Nanobody design against the bacterial UPF0235 protein CA12_25250

The binder covers a patch of CA12_25250 made up of an alanine-rich helix bearing a glutamate, a neighbouring loop and strands with exposed arginines, and the C-terminal end of the chain. All structures and effects on binding described here come from computation, with no experiment behind them.

Target sequence: MTAAPAATLTVKVVPGASRSAVVGWLGEALKVRVAAPPERGKANAAVLALLAEALGVPQQAVTLAAGPTSPRKTIRVEGLSNTEVRRRLGG

Starting nanobody: QVQLQESGGGLVQPGGSLRLSCTASESDIDFVRMGWYRQISGKERELVARIRILSGIIDYSDSVKGRFTITRDNTKNTVYLQMNSLKRGDTAVYYCNARFFAGASAEDIWGQGTQVTVSS

Modelled complex:
């Protein structure tokens, strides 16, 4: 019996762009550009939505584990290993 | 304004093949996925095939699996749909779709559609 896989990743958020996109990996952190109003909740929602789509997992599988007010955020992903998350996001 | 330009539809006999292509008008768009949907007359638009741009993960509907192949040109924002072993039931308008994000909102762009008709 194996436990369901889960992953965490560090995201560095760059706000203010017109479109949201995964920019690429910088070491162990994923740089993400978000096109959201300056309100923190909307930027967090943008990161979560983009990652769920990019990873091909349900929205509820991607949650914010830390850094709601920080450009450096920790994201939890249910259903994928750290290695698989890295691979699916171009790492 | 980003637009999708489709080509390759037409009339073909059962058992025949067609290749559809779809190119985005702007190369700098950060699409998260591209793909093909179809609308059979009298039915809702349904997924045919799609590819997630970063991961390369491909989804096919069961009705086309093994007969259709989606591919992407690494050097362009272009996707292709190779349709082999065509059946009369594949007759439909085929639409290209691409998705990107504006903030938290997913935005879908659709092509104008291209008719595929499978008939003797």
């Amino acid at each position: 019996m194996t436990a369901a896989p889960a992953a965490t990743l560090t995201v560095k958020v760059v706000p203010g762009a017109s479109r949201s996109a995964v920019v690429g990996w910088l070491g162990e952190a994923l740089k993400v550009r978000v096109a959201a109003p300056p309100e923190r909740g909307k930027a967090n929602a943008a990161v979560l939505a983009l990652l769920a789509e990019a990873l091909g997992v349900p929205q509820q599988a991607v949650t914010l584990a830390a850094g709601p007010t920080s450009p450096r955020k920790t994201i939890r992903v249910e259903g994928l290993s750290n290695t698989e998350v890295r691979r699916r996001l171009g790492g | 304004q980003v637009q999708l330009q489709e080509s390759g539809g037409g009339l073909v006999q059962p058992g025949g093949s067609l290749r559809l292509s779809c190119t985005a008008s702007e190369s700098d768009i950060d699409f998260v996925r591209m793909g093909w949907y179809r609308q059979i007359s009298g039915k809702e638009r349904e997924l045919v095939a799609r590819i997630r741009i970063l991961s390369g993960i491909i989804d096919y509907s069961d009705s086309v699996k093994g007969r259709f192949t989606i591919t992407r040109d690494n050097t362009k924002n272009t996707v292709y749909l190779q349709m082999n072993s065509l059946k009369r039931g594949d007759t439909a308008v085929y639409y290209c779709n691409a998705r990107f994000f504006a903030g938290a909102s997913a935005e879908d762009i659709w092509g104008q559609g291209t008719q595929v008709t499978v008939s003797s």

Residues are numbered sequentially along each chain, without an antibody numbering scheme. Mutations are always in the binder, and each variant is compared with the parent sequence, the best design up to that point.

For V32G, F100M, F101L and G103S together, the model predicts greatly impaired binding. In the parent sequence, CDR3 residue F101 lies against target A49, L50 and E53, and its backbone hydrogen-bonds to target S20, as does that of G103. Binder V32 rests on target E53, and F100 on target R19. The variant cannot be placed reliably, so no individual loss can be traced.

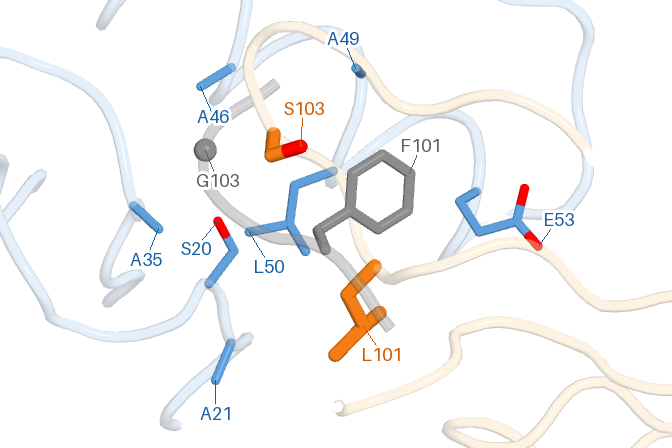
F101L and G103S near target S20, A49, L50 and E53, with old side chains gray, new ones orange and target residues blue. Dashes in these pictures mark polar contacts in a single prediction; the text counts only contacts that most of the models share.

The L54A and F100V variant is expected to lose much of its affinity. Binder L54, in CDR2, makes hydrophobic contact with target V22 and L89, while F100 covers target R19. Both side chains shrink, which may leave too little buried surface in this background, but the model settles on no binding position in which to check.

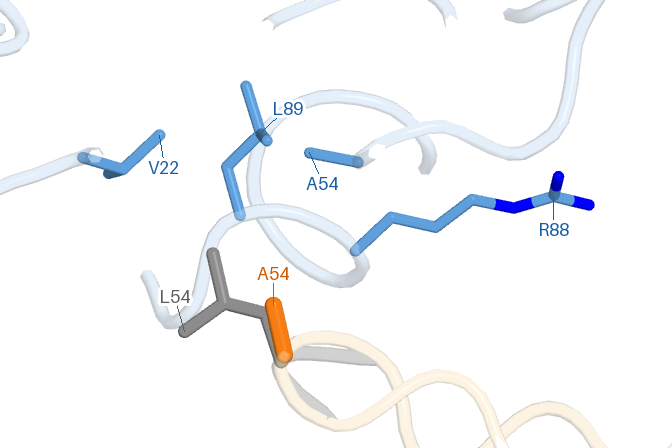
L54A, laid onto the earlier design's pose, beside target V22, R88 and L89.

Built with D30G, I57P, R99K and F101M, the next variant is a far weaker predicted binder. Glycine removes the CDR1 carboxylate that pairs with target R33, and proline constrains CDR2 where I57 meets target R88. Lysine keeps the charge with which R99 engages target E53, and methionine keeps position 101 hydrophobic. The placement is too uncertain to separate these effects.

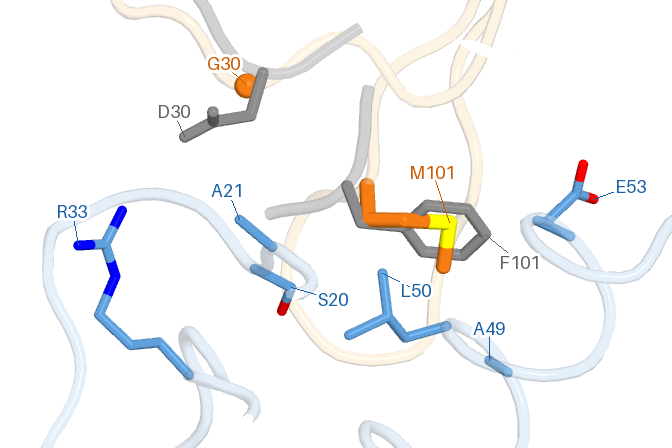
F101M and D30G with target S20, A21, R33, A49, L50 and E53.

Modelling D30V, R33N, R52Q and F101N gives severely impaired binding. The mutations strip the charges that link binder D30 to target R33, and binder R33 and R52 to target E53. They also offer a polar amide to the nonpolar target A49 and L50. Any of this could contribute, and no dependable complex emerges.

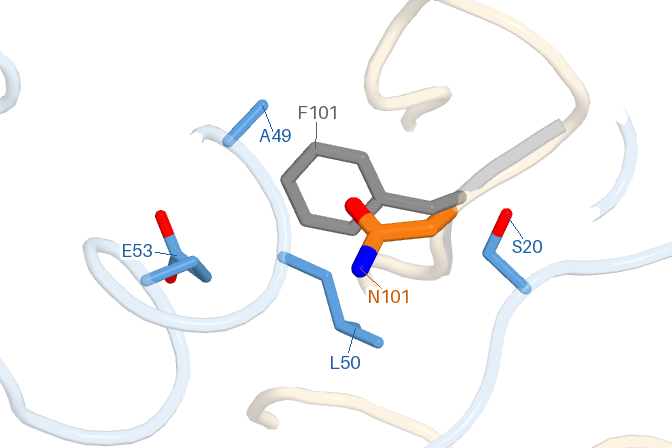
F101N, laid onto the earlier design's pose, facing target S20, A49, L50 and E53.

With I29D, R52M, F100V and F101M, the nanobody is predicted to gain affinity, and this becomes the parent sequence. M101 preserves the backbone bond to target S20 and the contacts with A49, L50 and E53, and now also leans on S20, perhaps because a flexible chain follows this surface more closely than a ring. V100 still meets target R19, which gains a salt bridge from binder E26, while D29 has no lasting contact. M52 only grazes the helix end, and both it and binder R33 give up their salt bridges to target E53, so those pairs appear dispensable. F100V and F101M each featured in a poorer variant, a reminder that a group's result does not apply to every member.

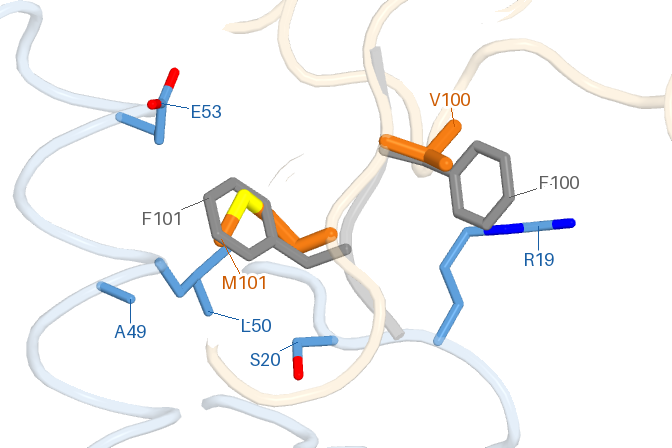
F101M and F100V against target R19, S20, A49, L50 and E53.

Adding D28I and L54A to that parent makes a stronger predicted binder, and both mutations are carried forward. Position 28 stays clear of the target, and binder A54 keeps target V22 but lets go of L89. The backbone of M101 now bonds to target R19, while its bond to S20 and that of G103 disappear, and binder I57 leaves target R88. These contacts do not readily explain the gain. L54A fared badly with F100V earlier, so its background evidently matters.

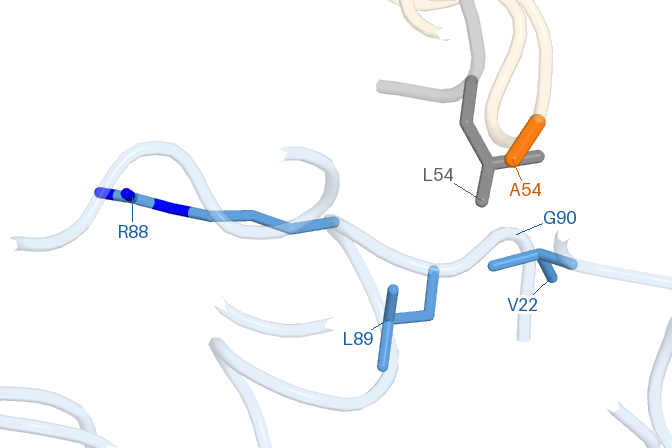
L54A beside target V22, R88, L89 and G90.

The computed result for E26P and S55G is impaired binding. Proline eliminates the salt bridge from binder E26 to target R19, and binder D30 takes over that arginine, leaving target A21. M101 also loses its bond to R19. In CDR2, G55 replaces serine's contact with target R88 by a backbone hydrogen bond. The disturbance around R19 is a plausible cause, though glycine's flexibility could also cost something.

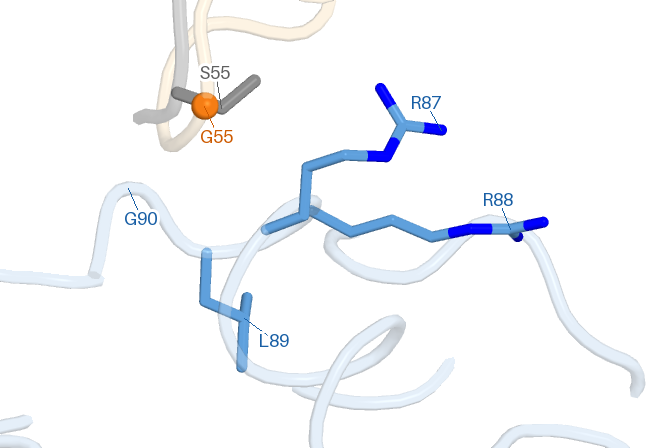
S55G next to target R87, R88, L89 and G90.

The V32R, A54R, S55F and A104G variant should, by the model, lose a great deal of affinity. Large side chains replace the small ones that meet target E53, V22 and R88, and glycine removes the methyl group resting on target A45. An arginine could in principle pair with E53, but no credible arrangement is found. Crowding is one possible reason.

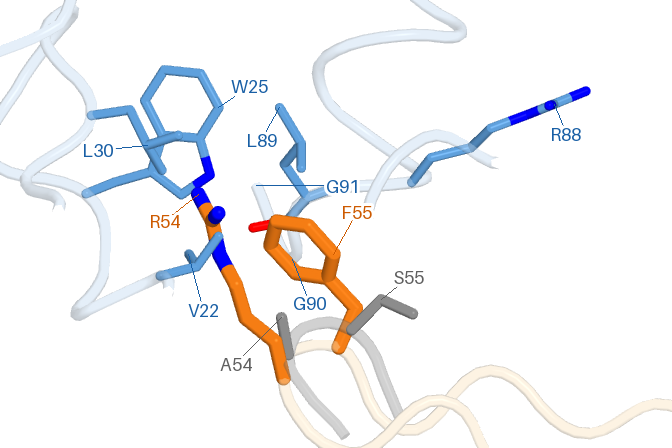
S55F and A54R, laid onto the earlier design's pose, near target V22, W25, R88 and L89.

Introducing R33Y and R99G yields a much weaker predicted binder. Binder R33 only brushes target E53 in the parent sequence, whereas R99 forms a salt bridge with it. Losing that partner for the glutamate is the more obvious suspect, but the variant has no trustworthy placement and the tyrosine may share responsibility.

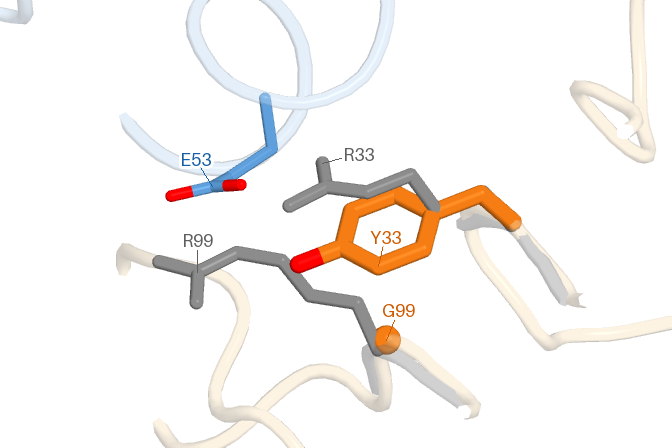
R33Y and R99G, laid onto the earlier design's pose, around target E53.

For D29L and A54P, the model returns essentially unaltered binding, and the parent sequence is retained. Binder L29 makes a faint contact with target V22 where aspartate had none, and P54 sits on V22 just as alanine did. This spot seems to accept either compact nonpolar residue.

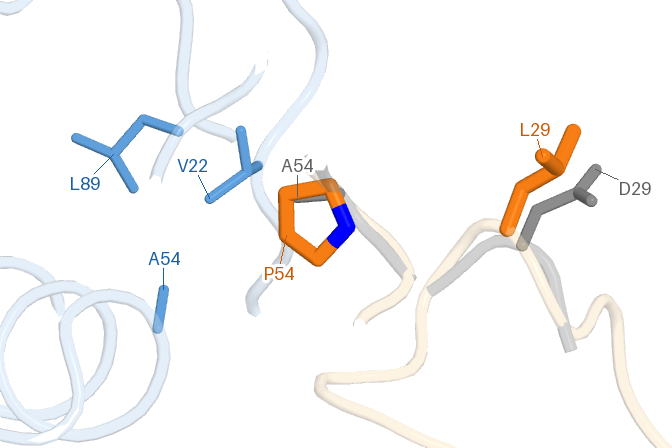
A54P and D29L near target V22, A54 and L89.

The D30Y and R33I variant is expected to lose affinity. Tyrosine keeps the contact with target A21 but brings no negative charge to a region flanked by target R19 and R33, which may matter. Binder I33 drops the marginal contact with target E53, and farther away binder I57 loses the hold it has by now on target R87.

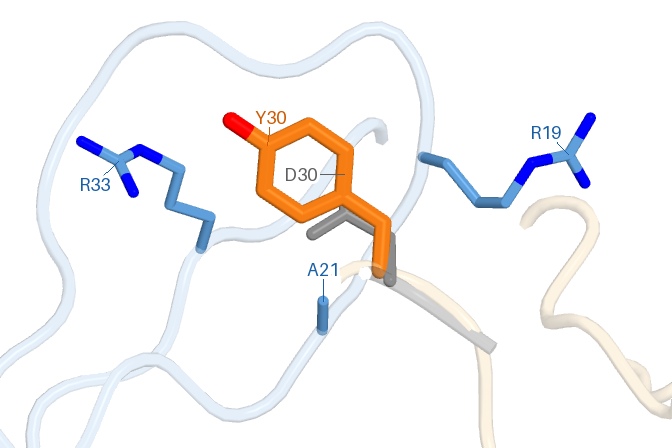
D30Y among target R19, A21 and R33.

Combining S55R and I57L produces a far weaker binder in the prediction. Binder R55 leaves target R88 for L89 and G90 and hydrogen-bonds to the backbone of R87, but it also brings its positive charge close to that arginine. L57 scarcely reaches R87, and binder A54 comes off target V22. Repulsion and a looser CDR2 fit probably outweigh the new bond.

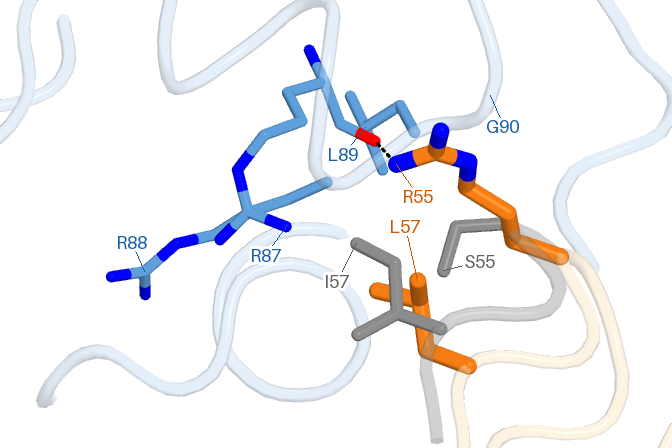
S55R and I57L beside target R87, R88, L89 and G90.

Modelled binding with S55L and A106V is sharply impaired. Leucine trades target R88 for V22, G24 and L89, while V106 in CDR3 touches target E53 as alanine did. The whole nanobody shifts, separating binder D30 from target A21, I57 from R87 and M101 from E53. The added bulk may be accommodated only at the expense of the rest of the interface.

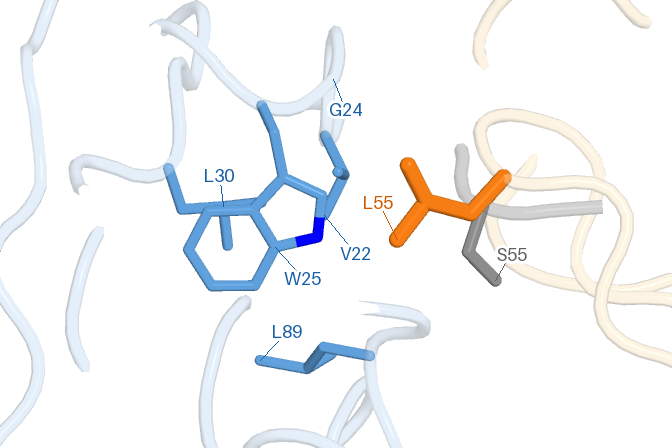
S55L near target V22, G24, W25 and L89, with the old binder laid onto the new pose.

The V32I, R33D, A54T and A106P variant is predicted to lose substantial affinity. Binder positions 32, 33 and 106 all border target E53, so D33 could repel it and proline could distort CDR3 beside it. Threonine adds a hydroxyl next to the nonpolar target V22. These remain guesses, since the model cannot position the variant with any certainty.

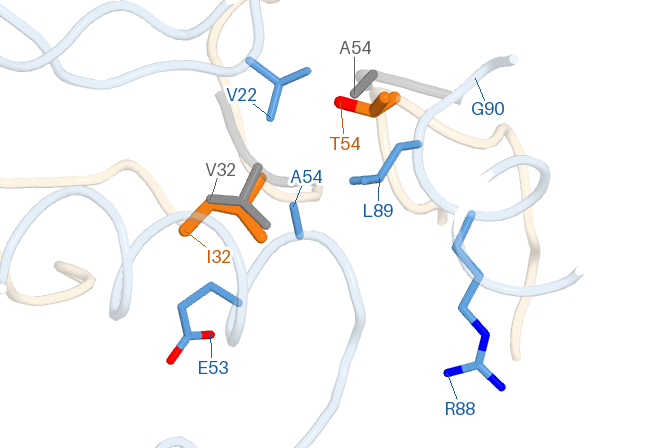
A54T and V32I with target V22, E53, A54 and L89.

With M52W and S55V built in, the computed binder is far weaker. Tryptophan turns a glancing contact into a firmer one with target A54 and hydrogen-bonds to the backbone of E53. V55 moves from target R88 to L89 and G90, and binder I57 slides from R87 to R88. The local gains do not explain the result, but once again a larger residue at 55 accompanies a rearranged CDR2.

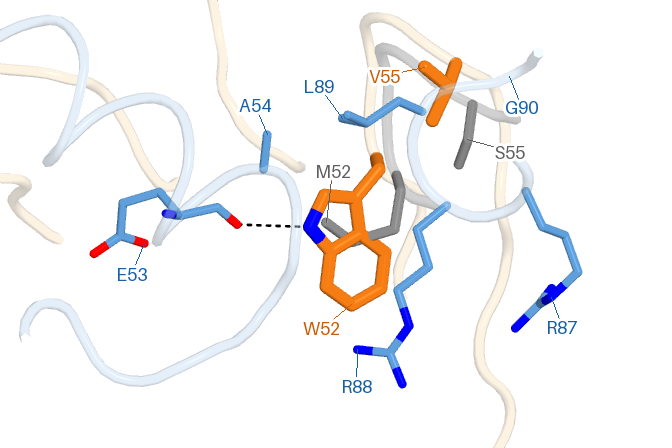
S55V and M52W near target E53, A54 and R87 through G90.

The model's output for V32I and M34V is improved binding, and both mutations are kept. Binder I32 meets target E53 as valine did, with an extra carbon to lay along the glutamate's side chain. Position 34 has no steady contact before or after, but may influence how the loops sit, and binder A54 now reaches target L89. Neither mutation can be credited alone.

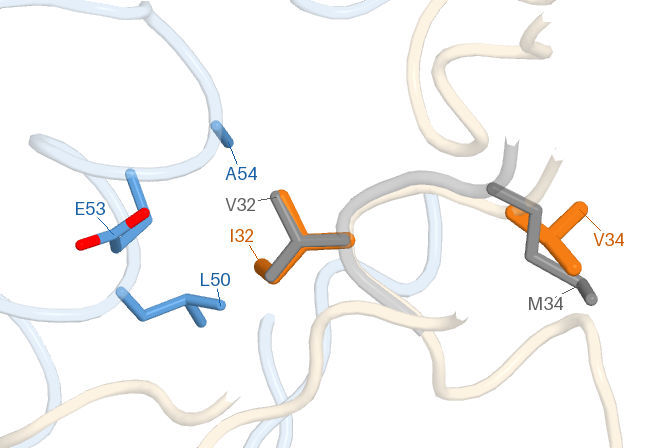
V32I and M34V near target L50, E53 and A54.

That variant is the best overall, with a confidently modelled interface and far better predicted binding than the start. It carries D28I, I29D, V32I, M34V, R52M, L54A, F100V and F101M.

Final sequence: QVQLQESGGGLVQPGGSLRLSCTASESIDDFIRVGWYRQISGKERELVARIMIASGIIDYSDSVKGRFTITRDNTKNTVYLQMNSLKRGDTAVYYCNARVMAGASAEDIWGQGTQVTVSS

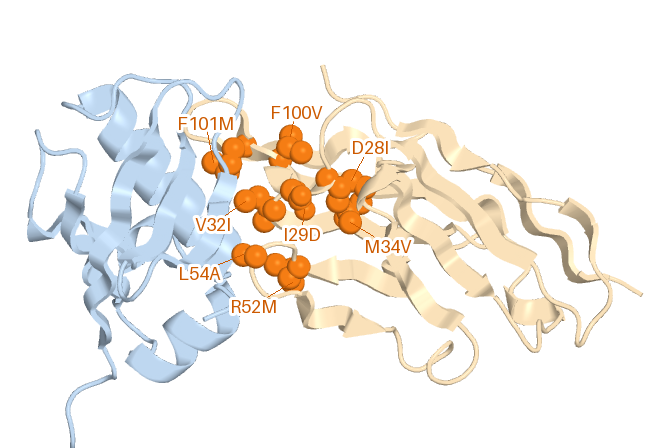
The final complex, with the target pale blue, the binder pale orange and the side chains that differ from the start as orange spheres.

The predictions favor a binder centred on target E53, with R99 supplying a salt bridge and nonpolar I32, M101 and A106 around it. Position 101 needs a hydrophobic side chain across target S20, A49 and L50, with its backbone bonded to the R19–S20 loop, while V100 rests on target R19 and A104 on target A45. Acidic residues at binder 26 and 30 suit target R19 and R33, respectively.

In CDR2, the predictions favor a compact nonpolar residue at 54 against target V22 and L89, and serine at 55 beside target R88. They argue against enlarging position 55, placing positive charge near target R87, or removing the charges at binder 26, 30 and 99. Because every variant combines mutations, these preferences are inferences from recurring patterns and may depend on the surrounding sequence.